# Designing a minibinder for the strands and loops of phosphoribosyl-AMP cyclohydrolase

The surface this binder covers on Bacillus cereus phosphoribosyl-AMP cyclohydrolase is a patch of largely hydrophobic strands, bordered by loops with charged residues and by a strand at the C-terminus. The binder has 83 residues and meets this surface mainly with four strands of its own.

Target sequence: MKPNFSKGLLPAVVIEEGTKEVLMLAYMNEEAYEKTLETKRTWFYSRSRRSLWNKGETSGNVQHVQSLYLDCDQDAIVVVVKQVGPACHTGEKTCFHYKII

Starting binder: GKKKLIKILKEKFKEQVKEVKDPEDLEVVALVKLDDNYRAVFRLDGEKAKDPSKYADLYLYGNIKVDENGNIISVYIGYSPKQ

Predicted complex (target, then binder):
């Protein structure tokens, strides 16, 4: 199924293969989505920079796409990845690093 | 249905995360079923948090994981600057 970008960006929820932990949330436009499929590396769109970015291109903390699917009713992209190094720019494994329970 | 599950997950998330003033303010980013568990990813505008003076320039993100019976397995949160 192809995501619907007619209303703009879609959220991309990045999940680690194996552990199934949510690593981070980012956003894709159609071009970022297509580059993600083509390269098997995650690409996102930054509203503040108004440009695409390839996760880990500079830091080396890349995400290798293993599978991708859509959330049925939410128009969200779910990307299952093998993560190299920490996923969050803070240096932590995930951007959801405060465990409540 | 999914609408009922989302409402339950929002209420459970608010019960665990004291920053949440009103569960209706949580935006559902995604609802994901993996294995036999459900995960919801929420976003909360920090201006709507219990202490907006503390969080006004942030989004609060959370993910809640429950088993098939709705029992909480884990709740994580994180913060991100607004763009």
């Amino acid at each position: 199924m192809k995501p619907n970008f007619s209303k703009g960006l879609l959220p991309a929820v990045v999940i680690e293969e194996g552990t199934k932990e949510v690593l981070m949330l980012a956003y894709m436009n159609e071009e970022a989505y297509e580059k993600t499929l083509e390269t098997k590396r995650t690409w996102f769109y930054s509203r503040s920079r108004r440009s695409l970015w390839n996760k880990g291109e500079t830091s080396g903390n890349v995400q290798h796409v293993q599978s991708l699917y859509l959330d049925c009713d939410q128009d969200a992209i779910v990307v299952v990845v093998k993560q190299v190094g920490p996923a969050c720019h803070t240096g932590e494994k995930t951007c959801f690093h405060y465990k409540i329970i | 249905g999914k609408k009922k599950l989302i409402k339950i997950l929002k209420e459970k998330f608010k019960e665990q995360v004291k920053e949440v003033k009103d569960p209706e303010d949580l935006e559902v980013v995604a609802l994901v079923k993996l294995d036999d568990n459900y995960r919801a990813v929420f976003r909360l505008d920090g201006e709507k948090a219990k202490d907006p003076s503390k969080y006004a320039d942030l989004y609060l993100y959370g993910n809640i994981k429950v088993d098939e019976n709705g029992n909480i397995i884990s709740v994580y949160i994180g913060y991100s600057p607004k763009q």

All structures and binding outcomes here are computed predictions, and none has been measured. Each mutant is made from the best design so far and compared with it. Target residues are labelled as such, and all others belong to the binder.

## The strand pairing and the acidic loop

The binder is changed by L34Y and I77V, with no net effect on predicted binding. On strand 1, Tyr34 keeps leucine's contacts with target Ile15 and Lys20 and also reaches target Tyr69 and Val80. On strand 4, Val77 adds a backbone hydrogen bond to target His97 and packing against target Tyr98. The extra contacts bring no clear benefit, so the starting design stays.

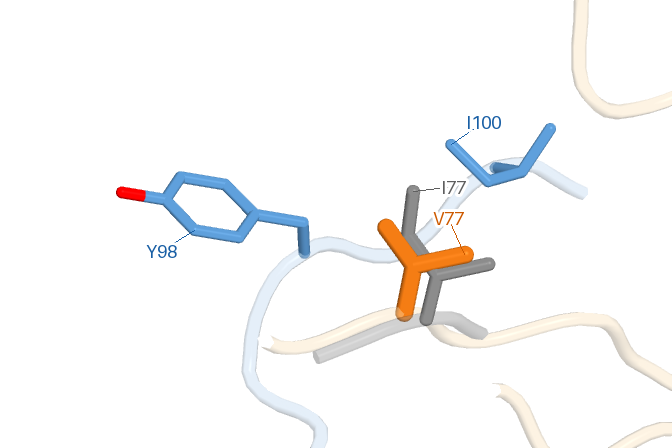
I77V beside target Tyr98 and Ile100, with the old side chain in gray, the new one in orange and target residues in blue. The close-ups each come from a single predicted structure, whose polar contacts are dashed; the description keeps to bonds found in a majority of the models.

For the G62M mutant, the predicted strength of binding persists. Gly62, on strand 3, only grazes target Phe96, and methionine finds no lasting partner. Contacts appear elsewhere, including Val17 against target Ile100, but the mutation is not kept.

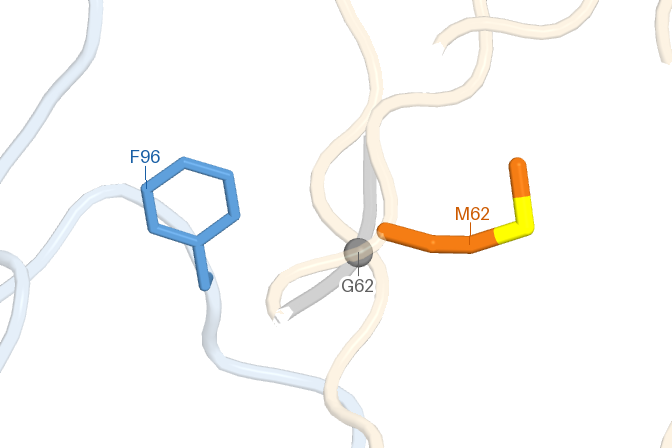
G62M, shown with target Phe96.

K2N gets a clear call: far worse predicted binding. Lys2, on helix 1, lies against target Asp73 and forms a salt bridge with it, whereas the mutant cannot be placed reliably on the target. Asparagine is shorter and uncharged, so losing the attraction to this acidic loop is the likely cause.

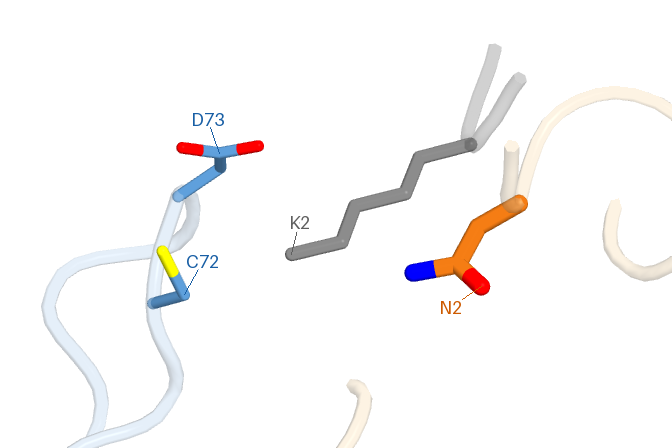
K2N laid onto the earlier design's pose, with target Cys72 and Asp73.

The mutant with Y76A and I77M is expected to bind on par with the best design so far. Ala76 still touches target Phe96 but loses tyrosine's contact with target Lys99. Met77 keeps both the backbone hydrogen bond to target Tyr98 and the contact with target Ile100. Strand 4 pairs with the target through its backbone, which may explain the tolerance. Neither mutation is kept.

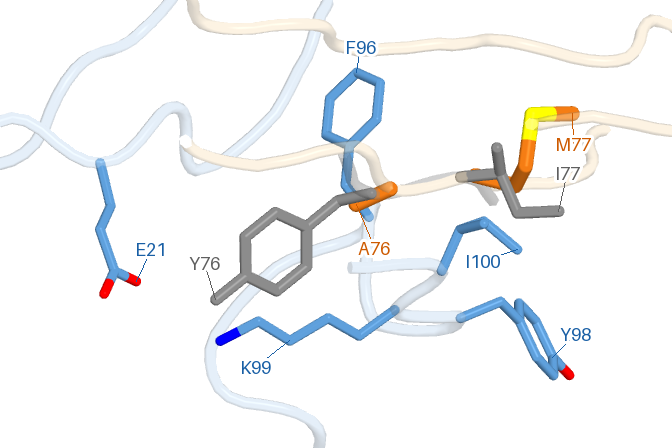
Y76A and I77M among target Glu21, Phe96, Tyr98, Lys99 and Ile100.

Changing the binder by I77V alone has no net effect on modelled binding. Valine, β-branched like isoleucine and well suited to a strand, preserves the backbone bond and rests against target Tyr98 as well as target Ile100. The starting design remains the best so far.

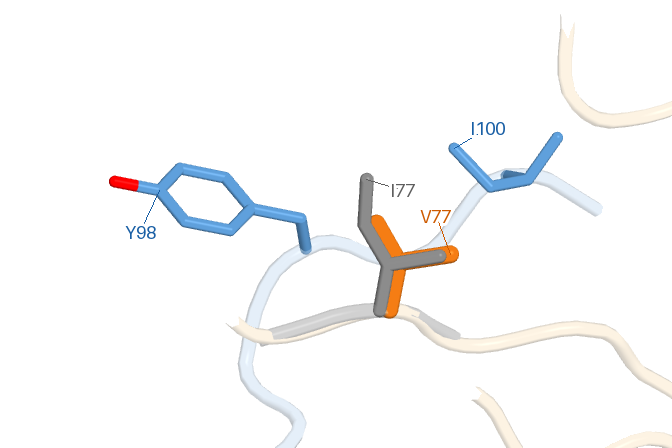
I77V on its own, next to target Tyr98 and Ile100.

For the G62L mutant, predicted binding weakens. Glycine's faint contact with target Phe96 gives way to an equally faint one with target Ile100. Although Val17 and Tyr76 gain contacts, Tyr61 loses target Phe96 and Ile72 loses target Ile101. Branched leucine may be harder to accommodate here than flexible methionine.

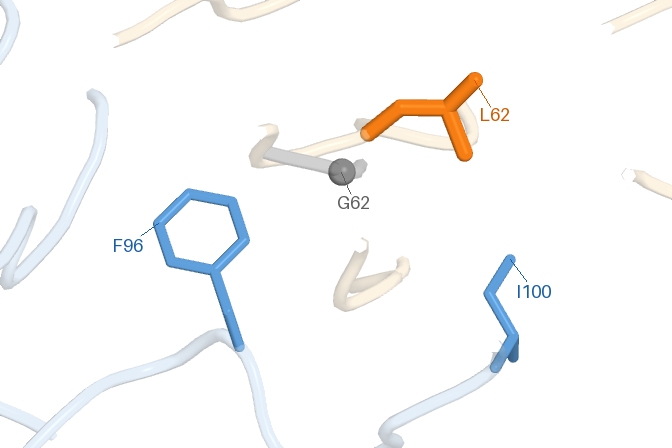
G62L with target Phe96 and Ile100.

## The central strands and the loop around target Lys20

For D35Y, the prediction is worse binding. Asp35 sits in a loop and forms a salt bridge with target Lys20. Tyrosine cannot supply that charge, which plausibly explains the loss, though the mutant's placement is too uncertain to say what the ring does.

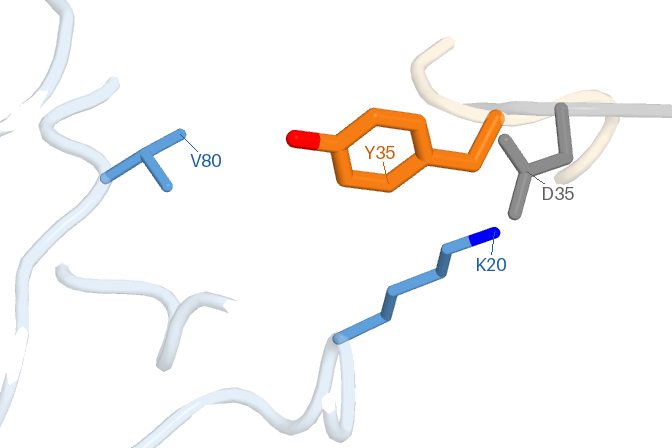
D35Y near target Lys20 and Val80.

The A30D mutant is expected to bind far more weakly than the best design so far. Ala30, on strand 1, lightly touches target Val13, Asp71 and Ala76, and the mutant has no dependable bound model. Aspartate would probably push a negative charge into a tight, partly hydrophobic space beside another acid.

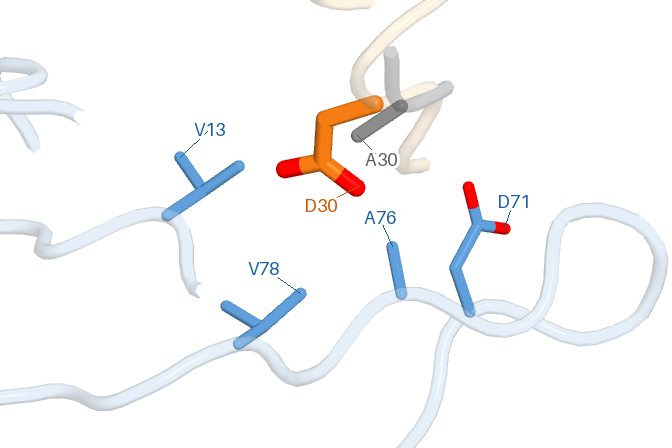
A30D laid onto the earlier design's pose, with target Val13, Asp71, Ala76 and Val78.

The binder is changed by A30R and R43E, and a large predicted impairment follows. Ala30 and Arg43 make only light contacts beforehand, the latter with target Tyr27, and the mutant's position is uncertain. Arginine may be too large for position 30 even with target Asp71 nearby, but the charge reversal on strand 2 could also contribute.

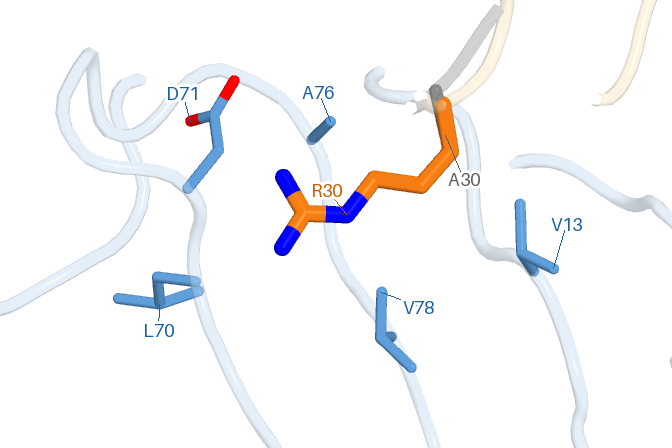
A30R with target Val13, Leu70, Asp71, Ala76 and Val78.

For the R39Y mutant, the predicted strength of binding grows. Arg39, on strand 2, lies along target Lys20 and hydrogen-bonds to its backbone. Tyrosine keeps that bond and sets its ring against target Ile15 and Val22, while Leu34 trades target Lys20 for target Tyr69. The gain probably comes from covering hydrophobic surface, perhaps helped by removing a positive charge beside a lysine. R39Y is carried forward.

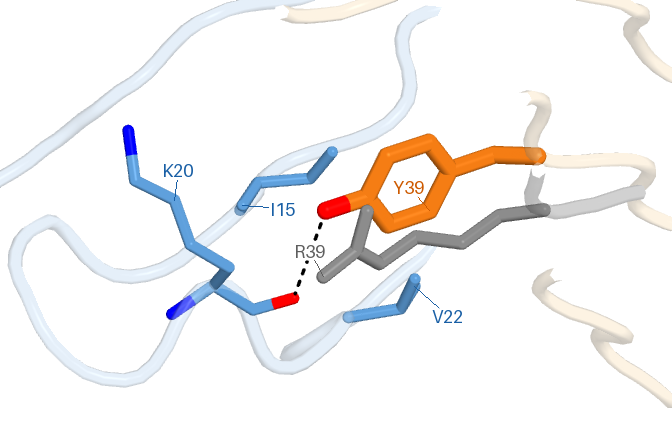
R39Y among target Ile15, Lys20 and Val22.

The computed call on G62F is far worse binding. Where glycine just brushes target Phe96, phenylalanine leaves no trustworthy bound arrangement. Given the methionine and leucine results, this site seems to tolerate a flexible chain better than branched or rigid bulk.

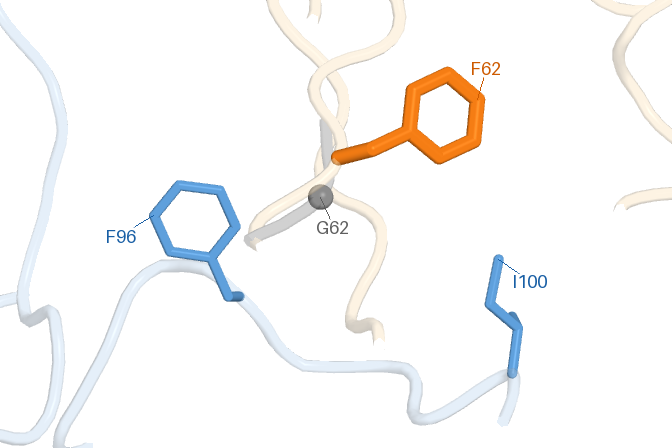
G62F beside target Phe96 and Ile100.

The K65D mutant is predicted to bind more weakly than the best design so far. Lys65, on strand 3, hardly meets target Lys20, whereas aspartate forms a salt bridge with it. However, Val29 loses target Pro11, Leu34 loses target Ile15 and Asn63 loses target Phe96. The new charge pair apparently does not pay for the lost packing.

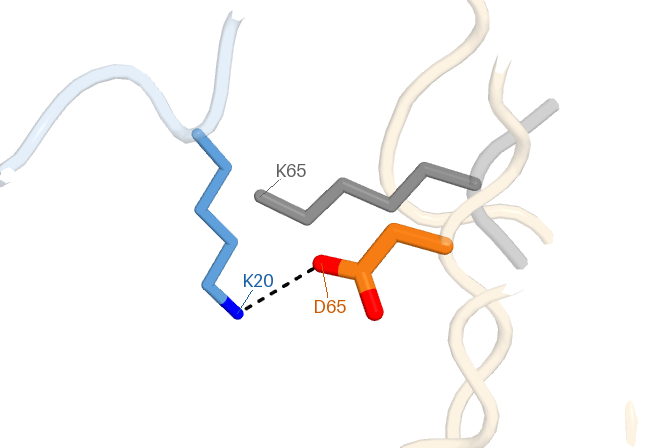
K65D and target Lys20.

Changing the binder by A30Y severely impairs predicted binding. Alanine sits just within reach of target Val13 and Ala76, and the tyrosine mutant cannot be positioned with confidence. Every mutant with a larger residue here fares badly whatever its charge, which suggests a lack of room.

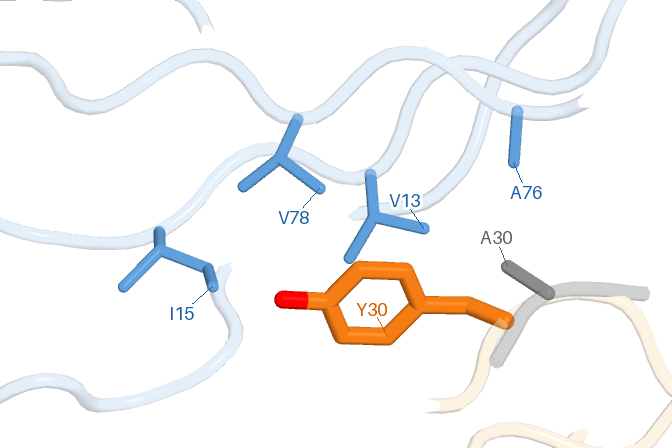
A30Y with target Val13, Ile15, Ala76 and Val78.

## The surface around target Phe96 and the flanking loops

For the mutant with V29P and I77V, predicted binding grows much stronger. In the loop before strand 1, Pro29 keeps valine's contact with target Leu25 but gives up target Pro11. Val41 gains target Leu25 and Phe96, Leu34 gains target Val80, and Tyr61 loses target Leu25. Position 77 keeps the same partners.

Since I77V alone is neutral in the starting design, proline may be responsible, perhaps by stiffening the loop and reseating the sheet. It is never tested alone, however, and both mutations are carried forward.

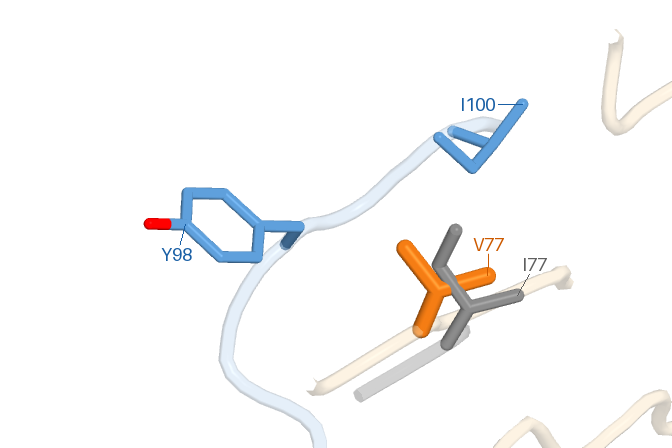
The I77V mutation of this pair, with target Tyr98 and Ile100.

For N63S, the prediction is far worse binding. Asn63, on strand 3, spans target Val22 and Phe96, while the shorter serine reaches only the phenylalanine. Though polar, asparagine seems to be valuable here for filling the space between two target loops.

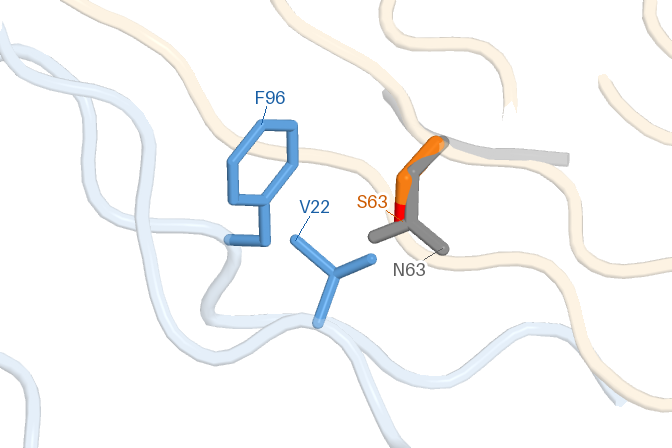
N63S with target Val22 and Phe96.

The Y76F mutant's modelled binding is on par with that of the best design so far. Phenylalanine retains the contacts with target Phe96 and Lys99 and also touches target Glu21. The hydroxyl looks dispensable, but removing it offers no advantage, so Tyr76 stays.

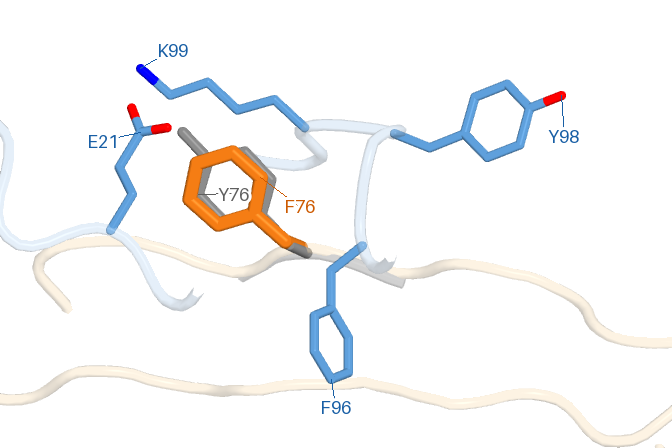
Y76F among target Glu21, Phe96, Tyr98 and Lys99.

The binder is changed by Q16L and V32H, and predicted binding falls sharply. Beforehand, Gln16 on helix 1 rests against target Ile101, and Val32 on strand 1 against target Val78. The mutant has no reliable placement. A larger, polar histidine probably fits poorly on the hydrophobic strands, but the two mutations' effects cannot be separated.

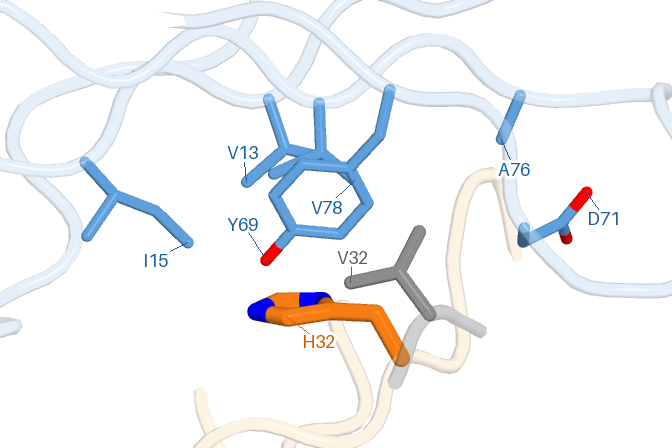
V32H with target Val13, Ile15, Tyr69, Asp71, Ala76 and Val78.

For the mutant with Y76L and V77I, the expected strength of binding shrinks. Leu76 still meets target Phe96 and Lys99, and Ile77 keeps valine's backbone bonds and packing. Elsewhere, Tyr61 replaces Val41 against target Leu25. These contacts do not clearly explain the loss or assign it to either mutation.

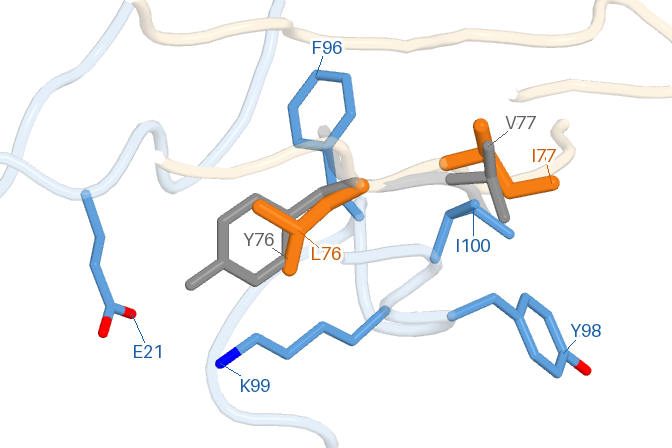
Y76L and V77I alongside target Glu21, Phe96, Tyr98, Lys99 and Ile100.

The computed call on D35E is better binding. Glutamate keeps the salt bridge to target Lys20, and elsewhere Lys2 gains one to target Asp71. The longer side chain may let the loop reach its partner while the binder settles more comfortably. D35E is carried forward.

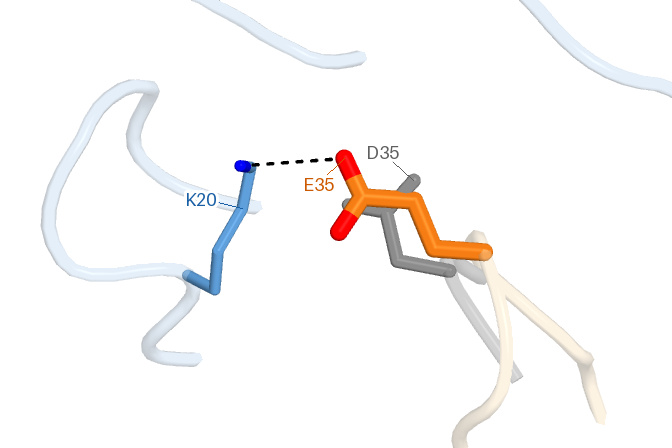
D35E beside target Lys20.

## The interface as a whole

The best design overall carries V29P, D35E, R39Y and I77V. It is predicted to bind far better than the start, with a confidently modelled interface.

Final binder: GKKKLIKILKEKFKEQVKEVKDPEDLEVPALVKLEDNYYAVFRLDGEKAKDPSKYADLYLYGNIKVDENGNIISVYVGYSPKQ

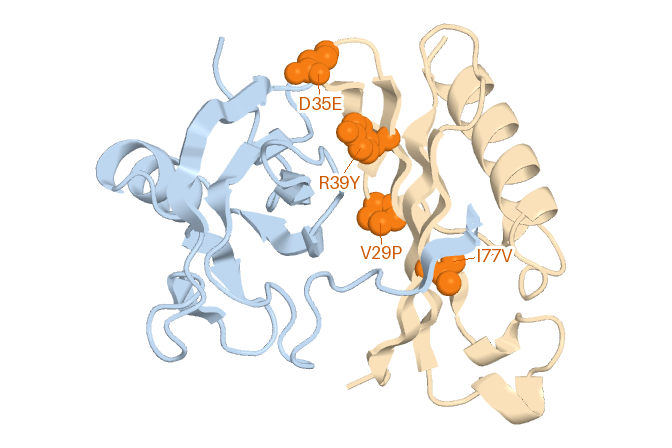
The whole final complex, with the target in pale blue, the binder in pale orange and side chains that differ from the start as orange spheres.

The predictions favor a close-fitting, mostly hydrophobic sheet. Val32, Leu34 and Val41 cover the target's central strands, with a small alanine at position 30 and Pro29 against target Leu25. Tyr39 combines ring packing with a hydrogen bond to the target backbone, and Asn63 spans target Val22 and Phe96. Val75 and Val77 pair through their backbones with the target's C-terminal strand, while either tyrosine or phenylalanine suits position 76.

At the edges, the predictions favor complementary charges: lysine at position 2 for target Asp71, Asp73 and Asp75, and an acid, preferably glutamate, at position 35 for target Lys20. They argue against removing those charges, enlarging Ala30, shortening Asn63, putting leucine or phenylalanine at position 62, or placing aspartate at position 65. Q16L with V32H, and Y76L with V77I, are disfavored as pairs.